A methionine in a loop between two helices marks the binding site on this target, an HU domain-containing protein from Flavobacteriales. The starting design is a 64-residue minibinder that meets the site with two helices. All structures and binding outcomes described here are computed predictions, not measurements.

Target sequence: MAVQFKMIPKKNNLTSPPEVKYYPCAVSQGEVNLDDLARIVASRTTMSRPDCFGVIMALSDVIGESLANGNIVRVDNLGTFQLNLTGTPADSDAVIGKSNIKEAKINYRPSKELKNRMKKITYKRIR

Starting binder sequence: SYSEEEKRALIRRLRRIIRRLRREVRELRNDPENAGSPETQERIKFIEQVISLLEQLIRMLRAQ

Substitutions always refer to the binder, and each mutant is built on and compared with the best design so far.

## Mutant 1: F46L and Q56V

The F46L/Q56V mutant's predicted affinity for the target decreases. In the binder's second helix, Phe46 packs against the target's Val41, Arg44 and Thr45, while Gln56 hydrogen-bonds to the target backbone at Arg74 and Asp76. Leucine offers less surface, and valine's side chain cannot form hydrogen bonds. The mutant has no reliable placement, and either change could be responsible.

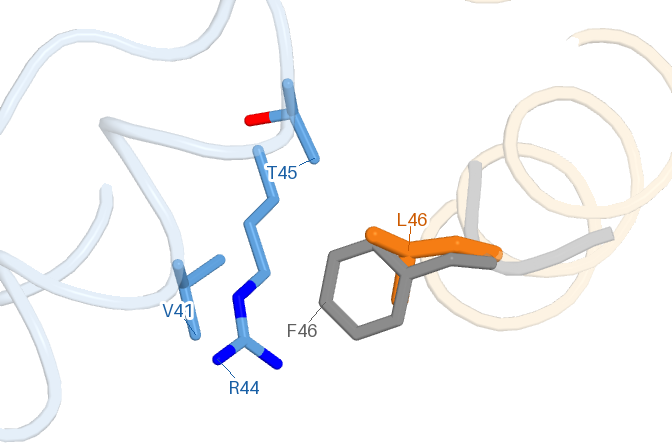
F46L beside the target's Val41, Arg44 and Thr45, with the old side chain gray, the new one orange and target residues blue. These views use one predicted model apiece and draw its polar contacts as dashes; the text counts only contacts that most of the models share.

## Mutant 2: I17S

Owing to I17S, the modelled complex weakens. Ile17, in the first helix, rests on the target's Met47 and Asp51. Small, polar serine probably cannot replace this packing, and the binding mode becomes uncertain.

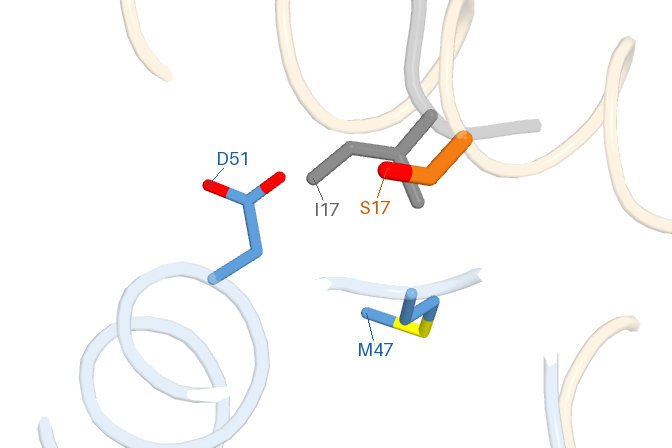
I17S with the target's Met47 and Asp51.

## Mutant 3: R13H

The predicted interface with R13H is likely as good as that of the best design so far. The salt bridge from this first-helix position to the target's Asp51 becomes a hydrogen bond, suggesting that a full positive charge is unnecessary. The binder's Tyr2 also loses contact with the target's Ala58. The substitution is not kept.

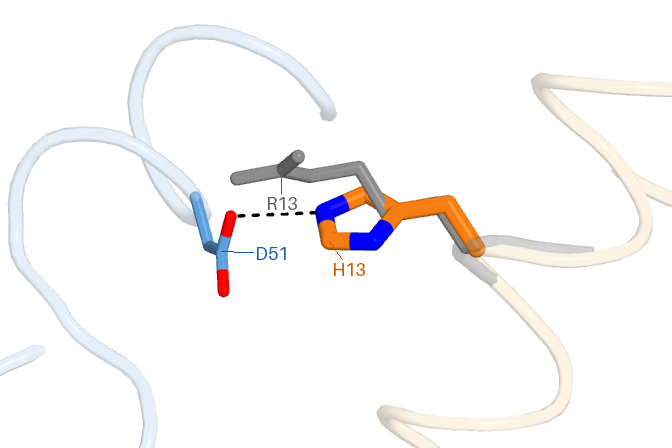
R13H with the target's Asp51.

## Mutant 4: F46Y

The F46Y mutant's computed affinity falls. Tyrosine adds only a hydroxyl to the ring lying against the target's Val41, Arg44 and Thr45, yet no dependable complex emerges. The hydroxyl may lack room or a polar partner.

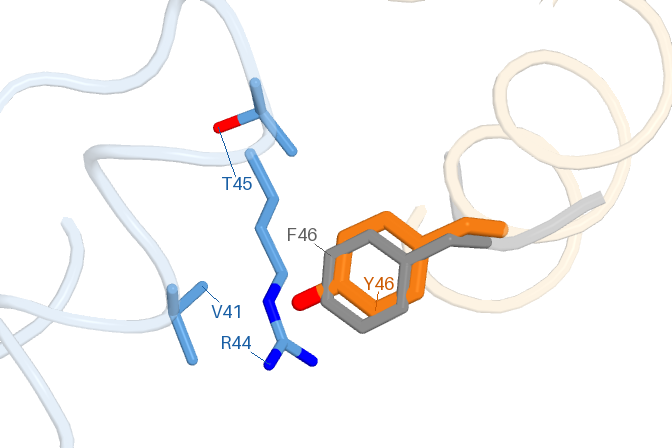
F46Y with the target's Val41, Arg44 and Thr45.

## Mutant 5: M60L

With M60L, the predicted complex strengthens. Met60, late in the second helix, touches the target's Val62 and Ile63, whereas leucine keeps Val62. Nearby, the binder's Gln56 gives up its hydrogen bond to the target's Arg74 but packs against Val75 and Asp76. A less flexible hydrophobic side chain may seat this region better. M60L is carried forward.

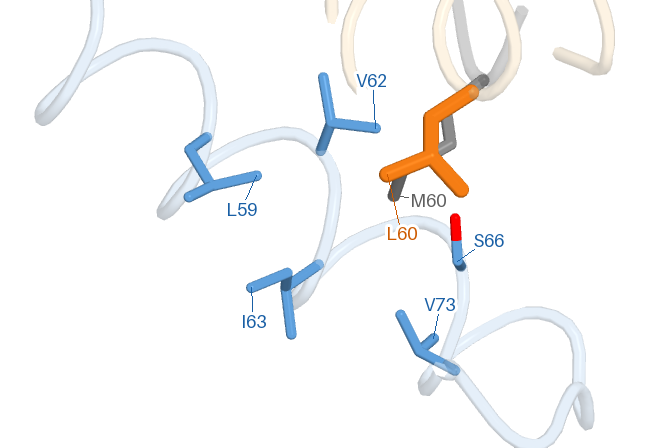
M60L among the target's Leu59, Val62, Ile63, Ser66 and Val73.

## Mutant 6: E24R, Q49R, V50G and Q56V

The modelled interface with E24R, Q49R, V50G and Q56V is likely far worse than that of the best design so far. Glu24, in the first helix, hydrogen-bonds to the target's Thr46, and Gln56 to the backbone of its Asp76. In the second helix, Gln49 and Val50 only graze the target's Asn77 and Met47, respectively. Charge reversal, lost hydrogen bonds and a helix-destabilizing glycine could each contribute to the failure to dock convincingly.

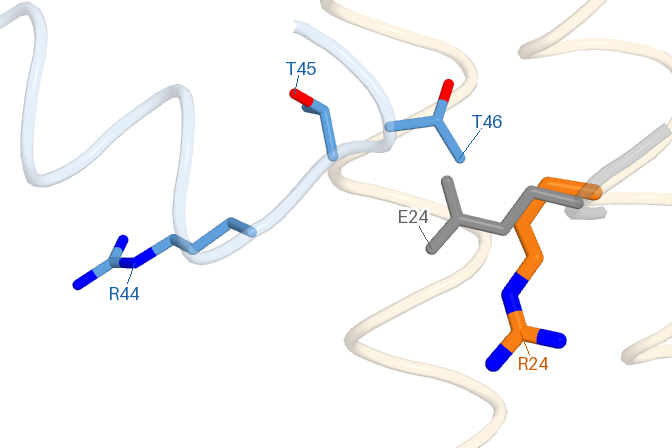
E24R with the target's Arg44, Thr45 and Thr46.

## Mutant 7: Y2E and E24S

The Y2E/E24S mutant's predicted affinity is about maintained. Tyr2, in the N-terminal loop, lies against the target's Val62, whereas glutamate finds no lasting partner. Ser24 only brushes the target's Thr46, losing glutamate's hydrogen bonds and its packing with Thr45. These contacts appear dispensable, although the two changes could offset each other. Neither is kept.

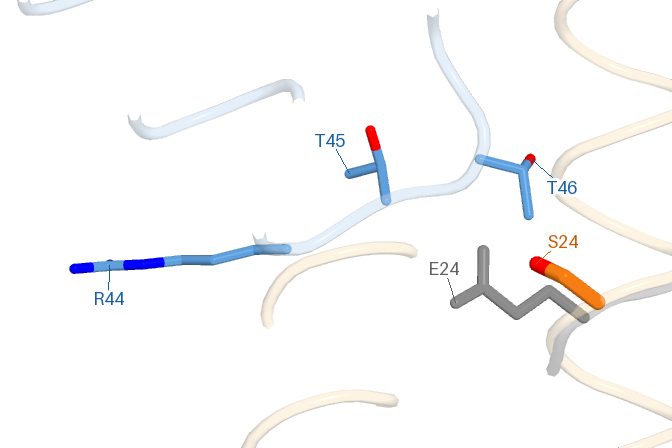
E24S with the target's Arg44, Thr45 and Thr46.

## Mutant 8: Q56W

Owing to Q56W, the computed complex weakens sharply. Gln56 packs against the target's Val75 and Asp76 and hydrogen-bonds to the latter's backbone. Tryptophan is probably too bulky for this spot beside a strand, and no credible binding mode remains.

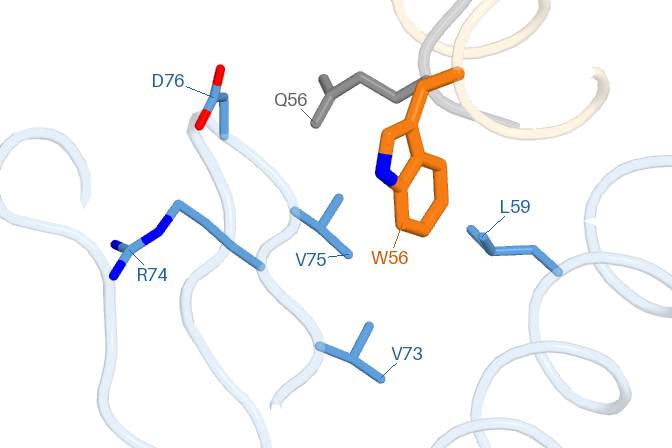
Q56W with the target's Leu59 and Val73 through Asp76.

## Mutant 9: L54F

The predicted interface with L54F is likely much poorer than that of the best design so far. Leu54, in the second helix, sits against the target's Val55. Phenylalanine is also hydrophobic, but the binder loses its defined placement, suggesting that a rigid ring does not fit.

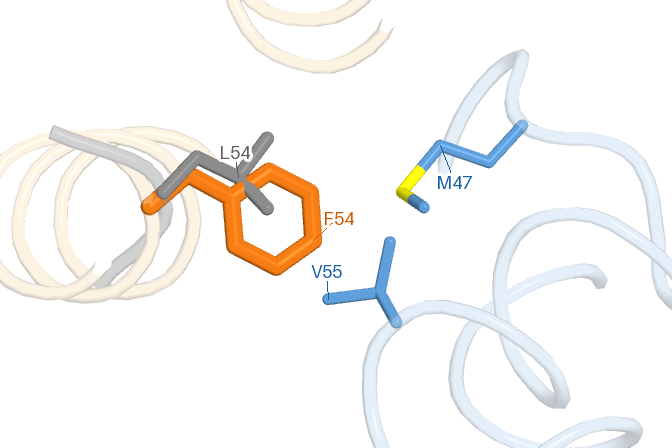
L54F with the target's Met47 and Val55.

## Mutant 10: Y2T, L21Y, F46N and Q56N

The expected affinity of the Y2T/L21Y/F46N/Q56N mutant drops steeply. Beforehand, Tyr2 contacts the target's Val62, first-helix Leu21 its Thr45 and Met47, Phe46 the patch around its Val41, and Gln56 its Val75 and Asp76. The mutant cannot be placed reliably. Losing the Phe46 ring and crowding position 21 are plausible causes, but neither is isolated.

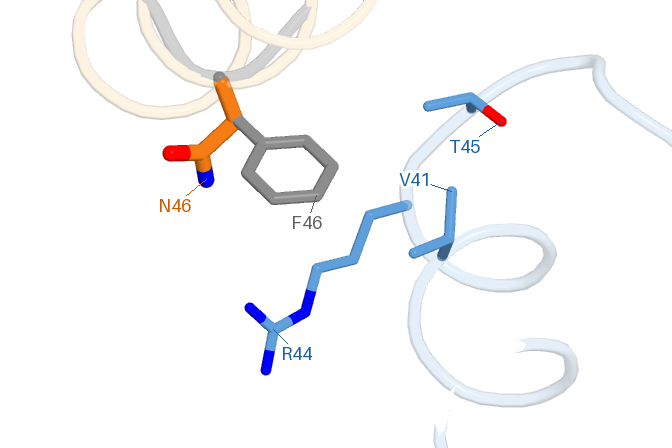
F46N, laid onto the earlier design's pose, with the target's Val41, Arg44 and Thr45.

## Mutant 11: E24Q

With E24Q, the modelled complex strengthens. Glutamine retains the packing against the target's Thr45 and Thr46 and the hydrogen bond to the Thr46 backbone, but loses the one to its side chain. The binder's Arg43 gains a hydrogen bond to the backbone of the target's Arg44. A neutral amide, able to donate as well as accept, may suit this loop better than a carboxylate. E24Q is carried forward.

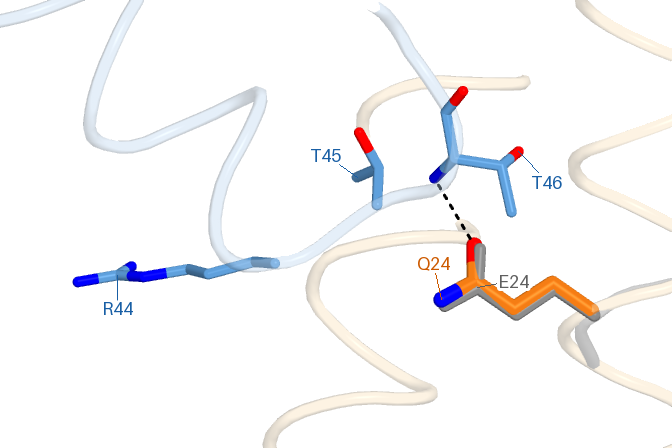
E24Q with the target's Arg44, Thr45 and Thr46.

## Mutant 12: I17L, R20A, R43F and L60V

The computed interface with I17L, R20A, R43F and L60V is likely far worse than that of the best design so far. In the first helix, Ile17 covers the target's Met47 and Asp51, and Arg20 skims its Thr46. In the second, Arg43 bonds to the target's Arg44 backbone, and Leu60 packs against its Val62 and Val73. The changes reshape two hydrophobic contacts and remove two charges; docking becomes uncertain, with no single cause identifiable.

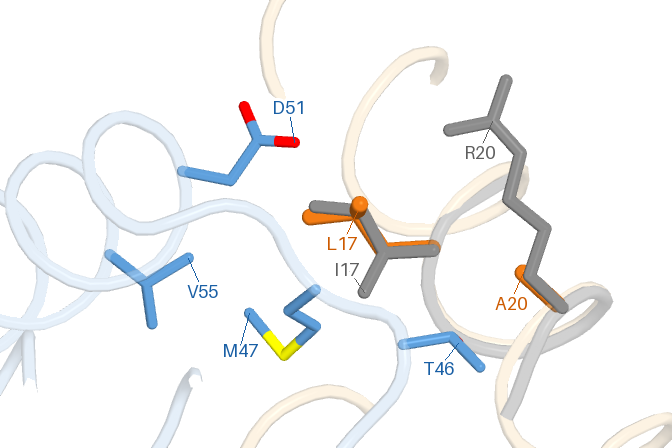
I17L and R20A with the target's Thr46, Met47, Asp51 and Val55.

## Mutant 13: Q24E and Q56N

The Q24E/Q56N mutant's predicted affinity decreases. Glu24 regains its bond to the target's Thr46 side chain, while the binder's Arg43 loses its bond to the target's Arg44. Asn56 still packs against the target's Val75 and Asp76 but lacks the backbone hydrogen bond. Reversing the favorable E24Q may be explanation enough.

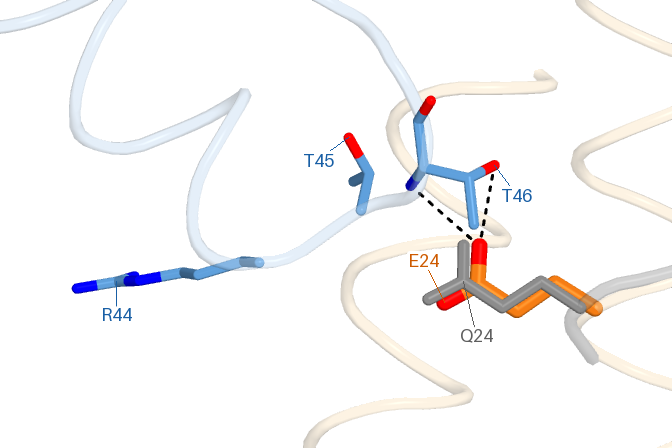
Q24E with the target's Arg44, Thr45 and Thr46.

## Mutant 14: L10M, Q49M, L53R and L57Q

With L10M, Q49M, L53R and L57Q, the modelled complex weakens greatly. First-helix Leu10 lightly touches the target's Ala58, and Gln49 its Asn77. In the second helix, Leu53 grazes the target's Leu59 and Val75, and Leu57 packs against its Ala58 and Leu59. Turning these last two leucines polar opposite a hydrophobic surface may explain the loss of a defined complex, though the four changes are not separated.

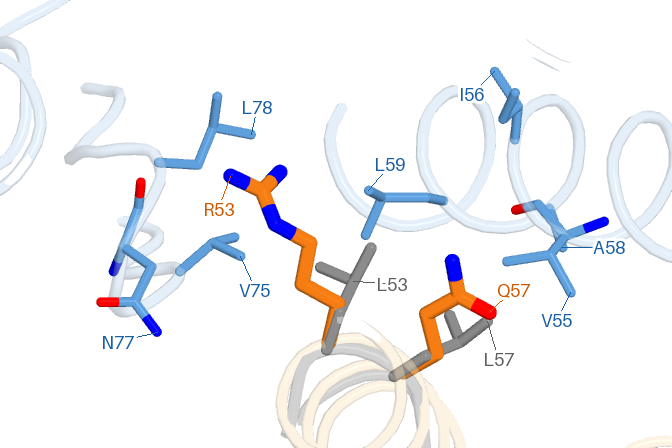
L53R and L57Q, laid onto the earlier design's pose, near the target's Val55, Ala58, Leu59 and Val75.

## Mutant 15: Q64M

The predicted interface with Q64M is likely on a par with that of the best design so far. The C-terminal residue trades a hydrogen bond to the target's Glu65 for packing against Val62 and Glu65, and the binder's Tyr2 leaves the target's Ala58. Gains and losses seem to balance, and the substitution is not kept.

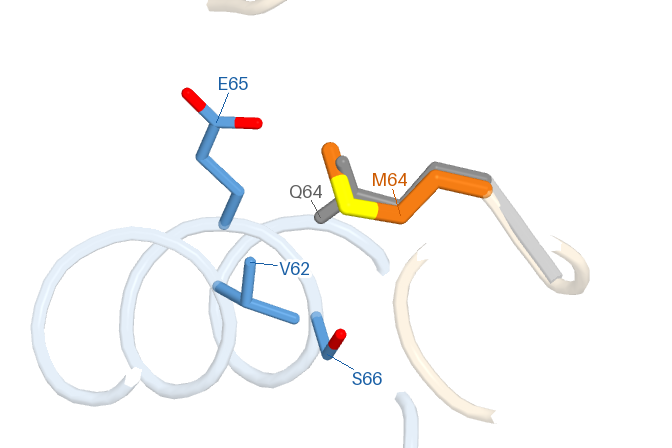
Q64M with the target's Val62, Glu65 and Ser66.

## Mutant 16: Q56N and Q64L

The Q56N/Q64L mutant's computed affinity increases. Asn56 here preserves glutamine's packing against the target's Val75 and Asp76 as well as the backbone hydrogen bond. Leu64 swaps the bond to the target's Glu65 for packing against Val62 and Glu65. The binder's Arg59 gains a hydrogen bond to the target's Arg74 backbone, while Tyr2 again leaves Ala58. The shorter amide and hydrophobic terminus may together seat the helix better. Both are carried forward, with neither credited alone.

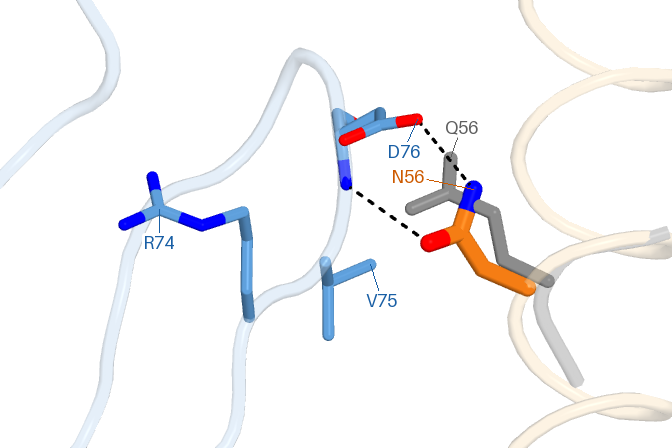
Q56N with the target's Arg74, Val75 and Asp76.

## Mutant 17: E5A, R13H, I47V and L54I

With E5A, R13H, I47V and L54I, the predicted complex strengthens. Position 5, in the first helix, has no persistent target contact before or after, and position 47, in the second, still only skims the target's Arg44 and Thr45. His13 again replaces the salt bridge to the target's Asp51 with a hydrogen bond. Position 54 shifts from the target's Val55 to Met47, and the binder's Arg43 gains packing against the target's Arg44. R13H alone was neutral, so repacking near Met47 is a plausible but unproven cause. All four are carried forward.

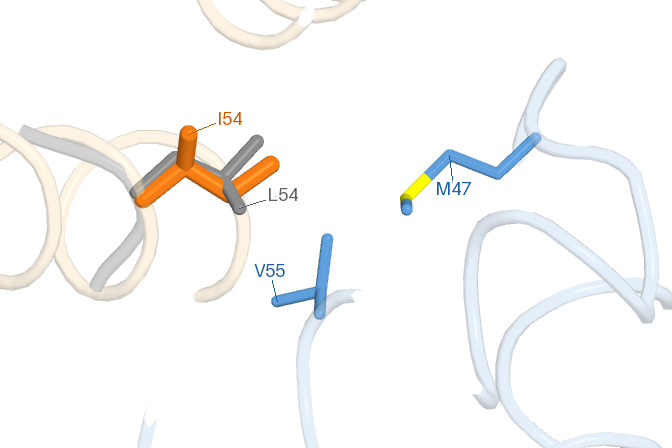
L54I with the target's Met47 and Val55.

## Mutant 18: L60Y

The modelled interface with L60Y is likely far worse than that of the best design so far. Tyrosine keeps leucine's contacts with the target's Val62 and Val73, adds Leu59 and Val75, and hydrogen-bonds to the Arg74 backbone. However, the binder's Asn56 loses its contact with the target's Val75 and its bond to Asp76, and the binder's Ser52 loses its bond to the target's Asn77. The larger ring apparently gains contacts by displacing its neighbors.

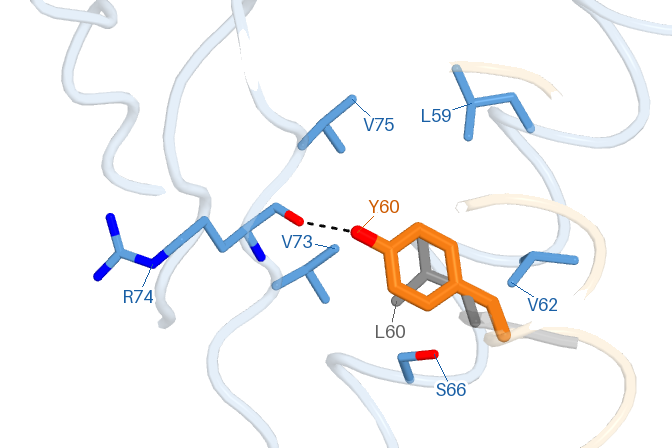
L60Y with the target's Leu59, Val62, Ser66, Val73, Arg74 and Val75.

## Final design

Mutant 17 is the best overall, with a confidently modelled interface and far better predicted binding than the starting design. It carries E5A, R13H, E24Q, I47V, L54I, Q56N, M60L and Q64L.

Final binder sequence: SYSEAEKRALIRHLRRIIRRLRRQVRELRNDPENAGSPETQERIKFVEQVISLIENLIRLLRAL

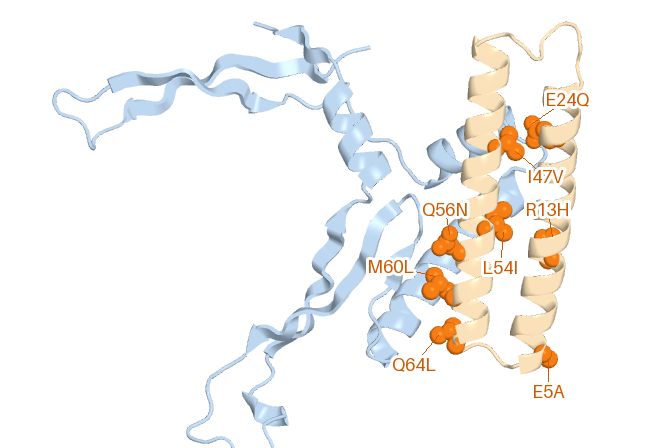
The final complex, with the target pale blue, the binder pale orange and side chains that differ from the start as orange spheres.

## What the target wants from a binder

The predictions favor closely fitting hydrophobic side chains at the center of the interface. The binder's Ile17, Leu21 and Ile54 gather around the target's Met47, and its Phe46 lies against the target's Val41, Arg44 and Thr45. Binder leucines 53, 57, 60, 61 and 64 cover the surface formed by the target's Ala58, Leu59, Val62 and Val73. Single substitutions support positions 17, 46, 54 and 60 most directly.

At the edges, the predictions favor neutral amides that reach the target backbone: glutamine at binder position 24 for the Thr46 loop, and glutamine or asparagine at 56 for Asp76. Either arginine or histidine at 13 serves the target's Asp51.

The predictions disfavor serine at binder position 17, tyrosine at 46, and aromatic replacements at 54, 56 and 60. Polar residues at 53 and 57 are also suspect, though tested only in combination. Added contacts are no benefit when the side chain making them disrupts the fit around it.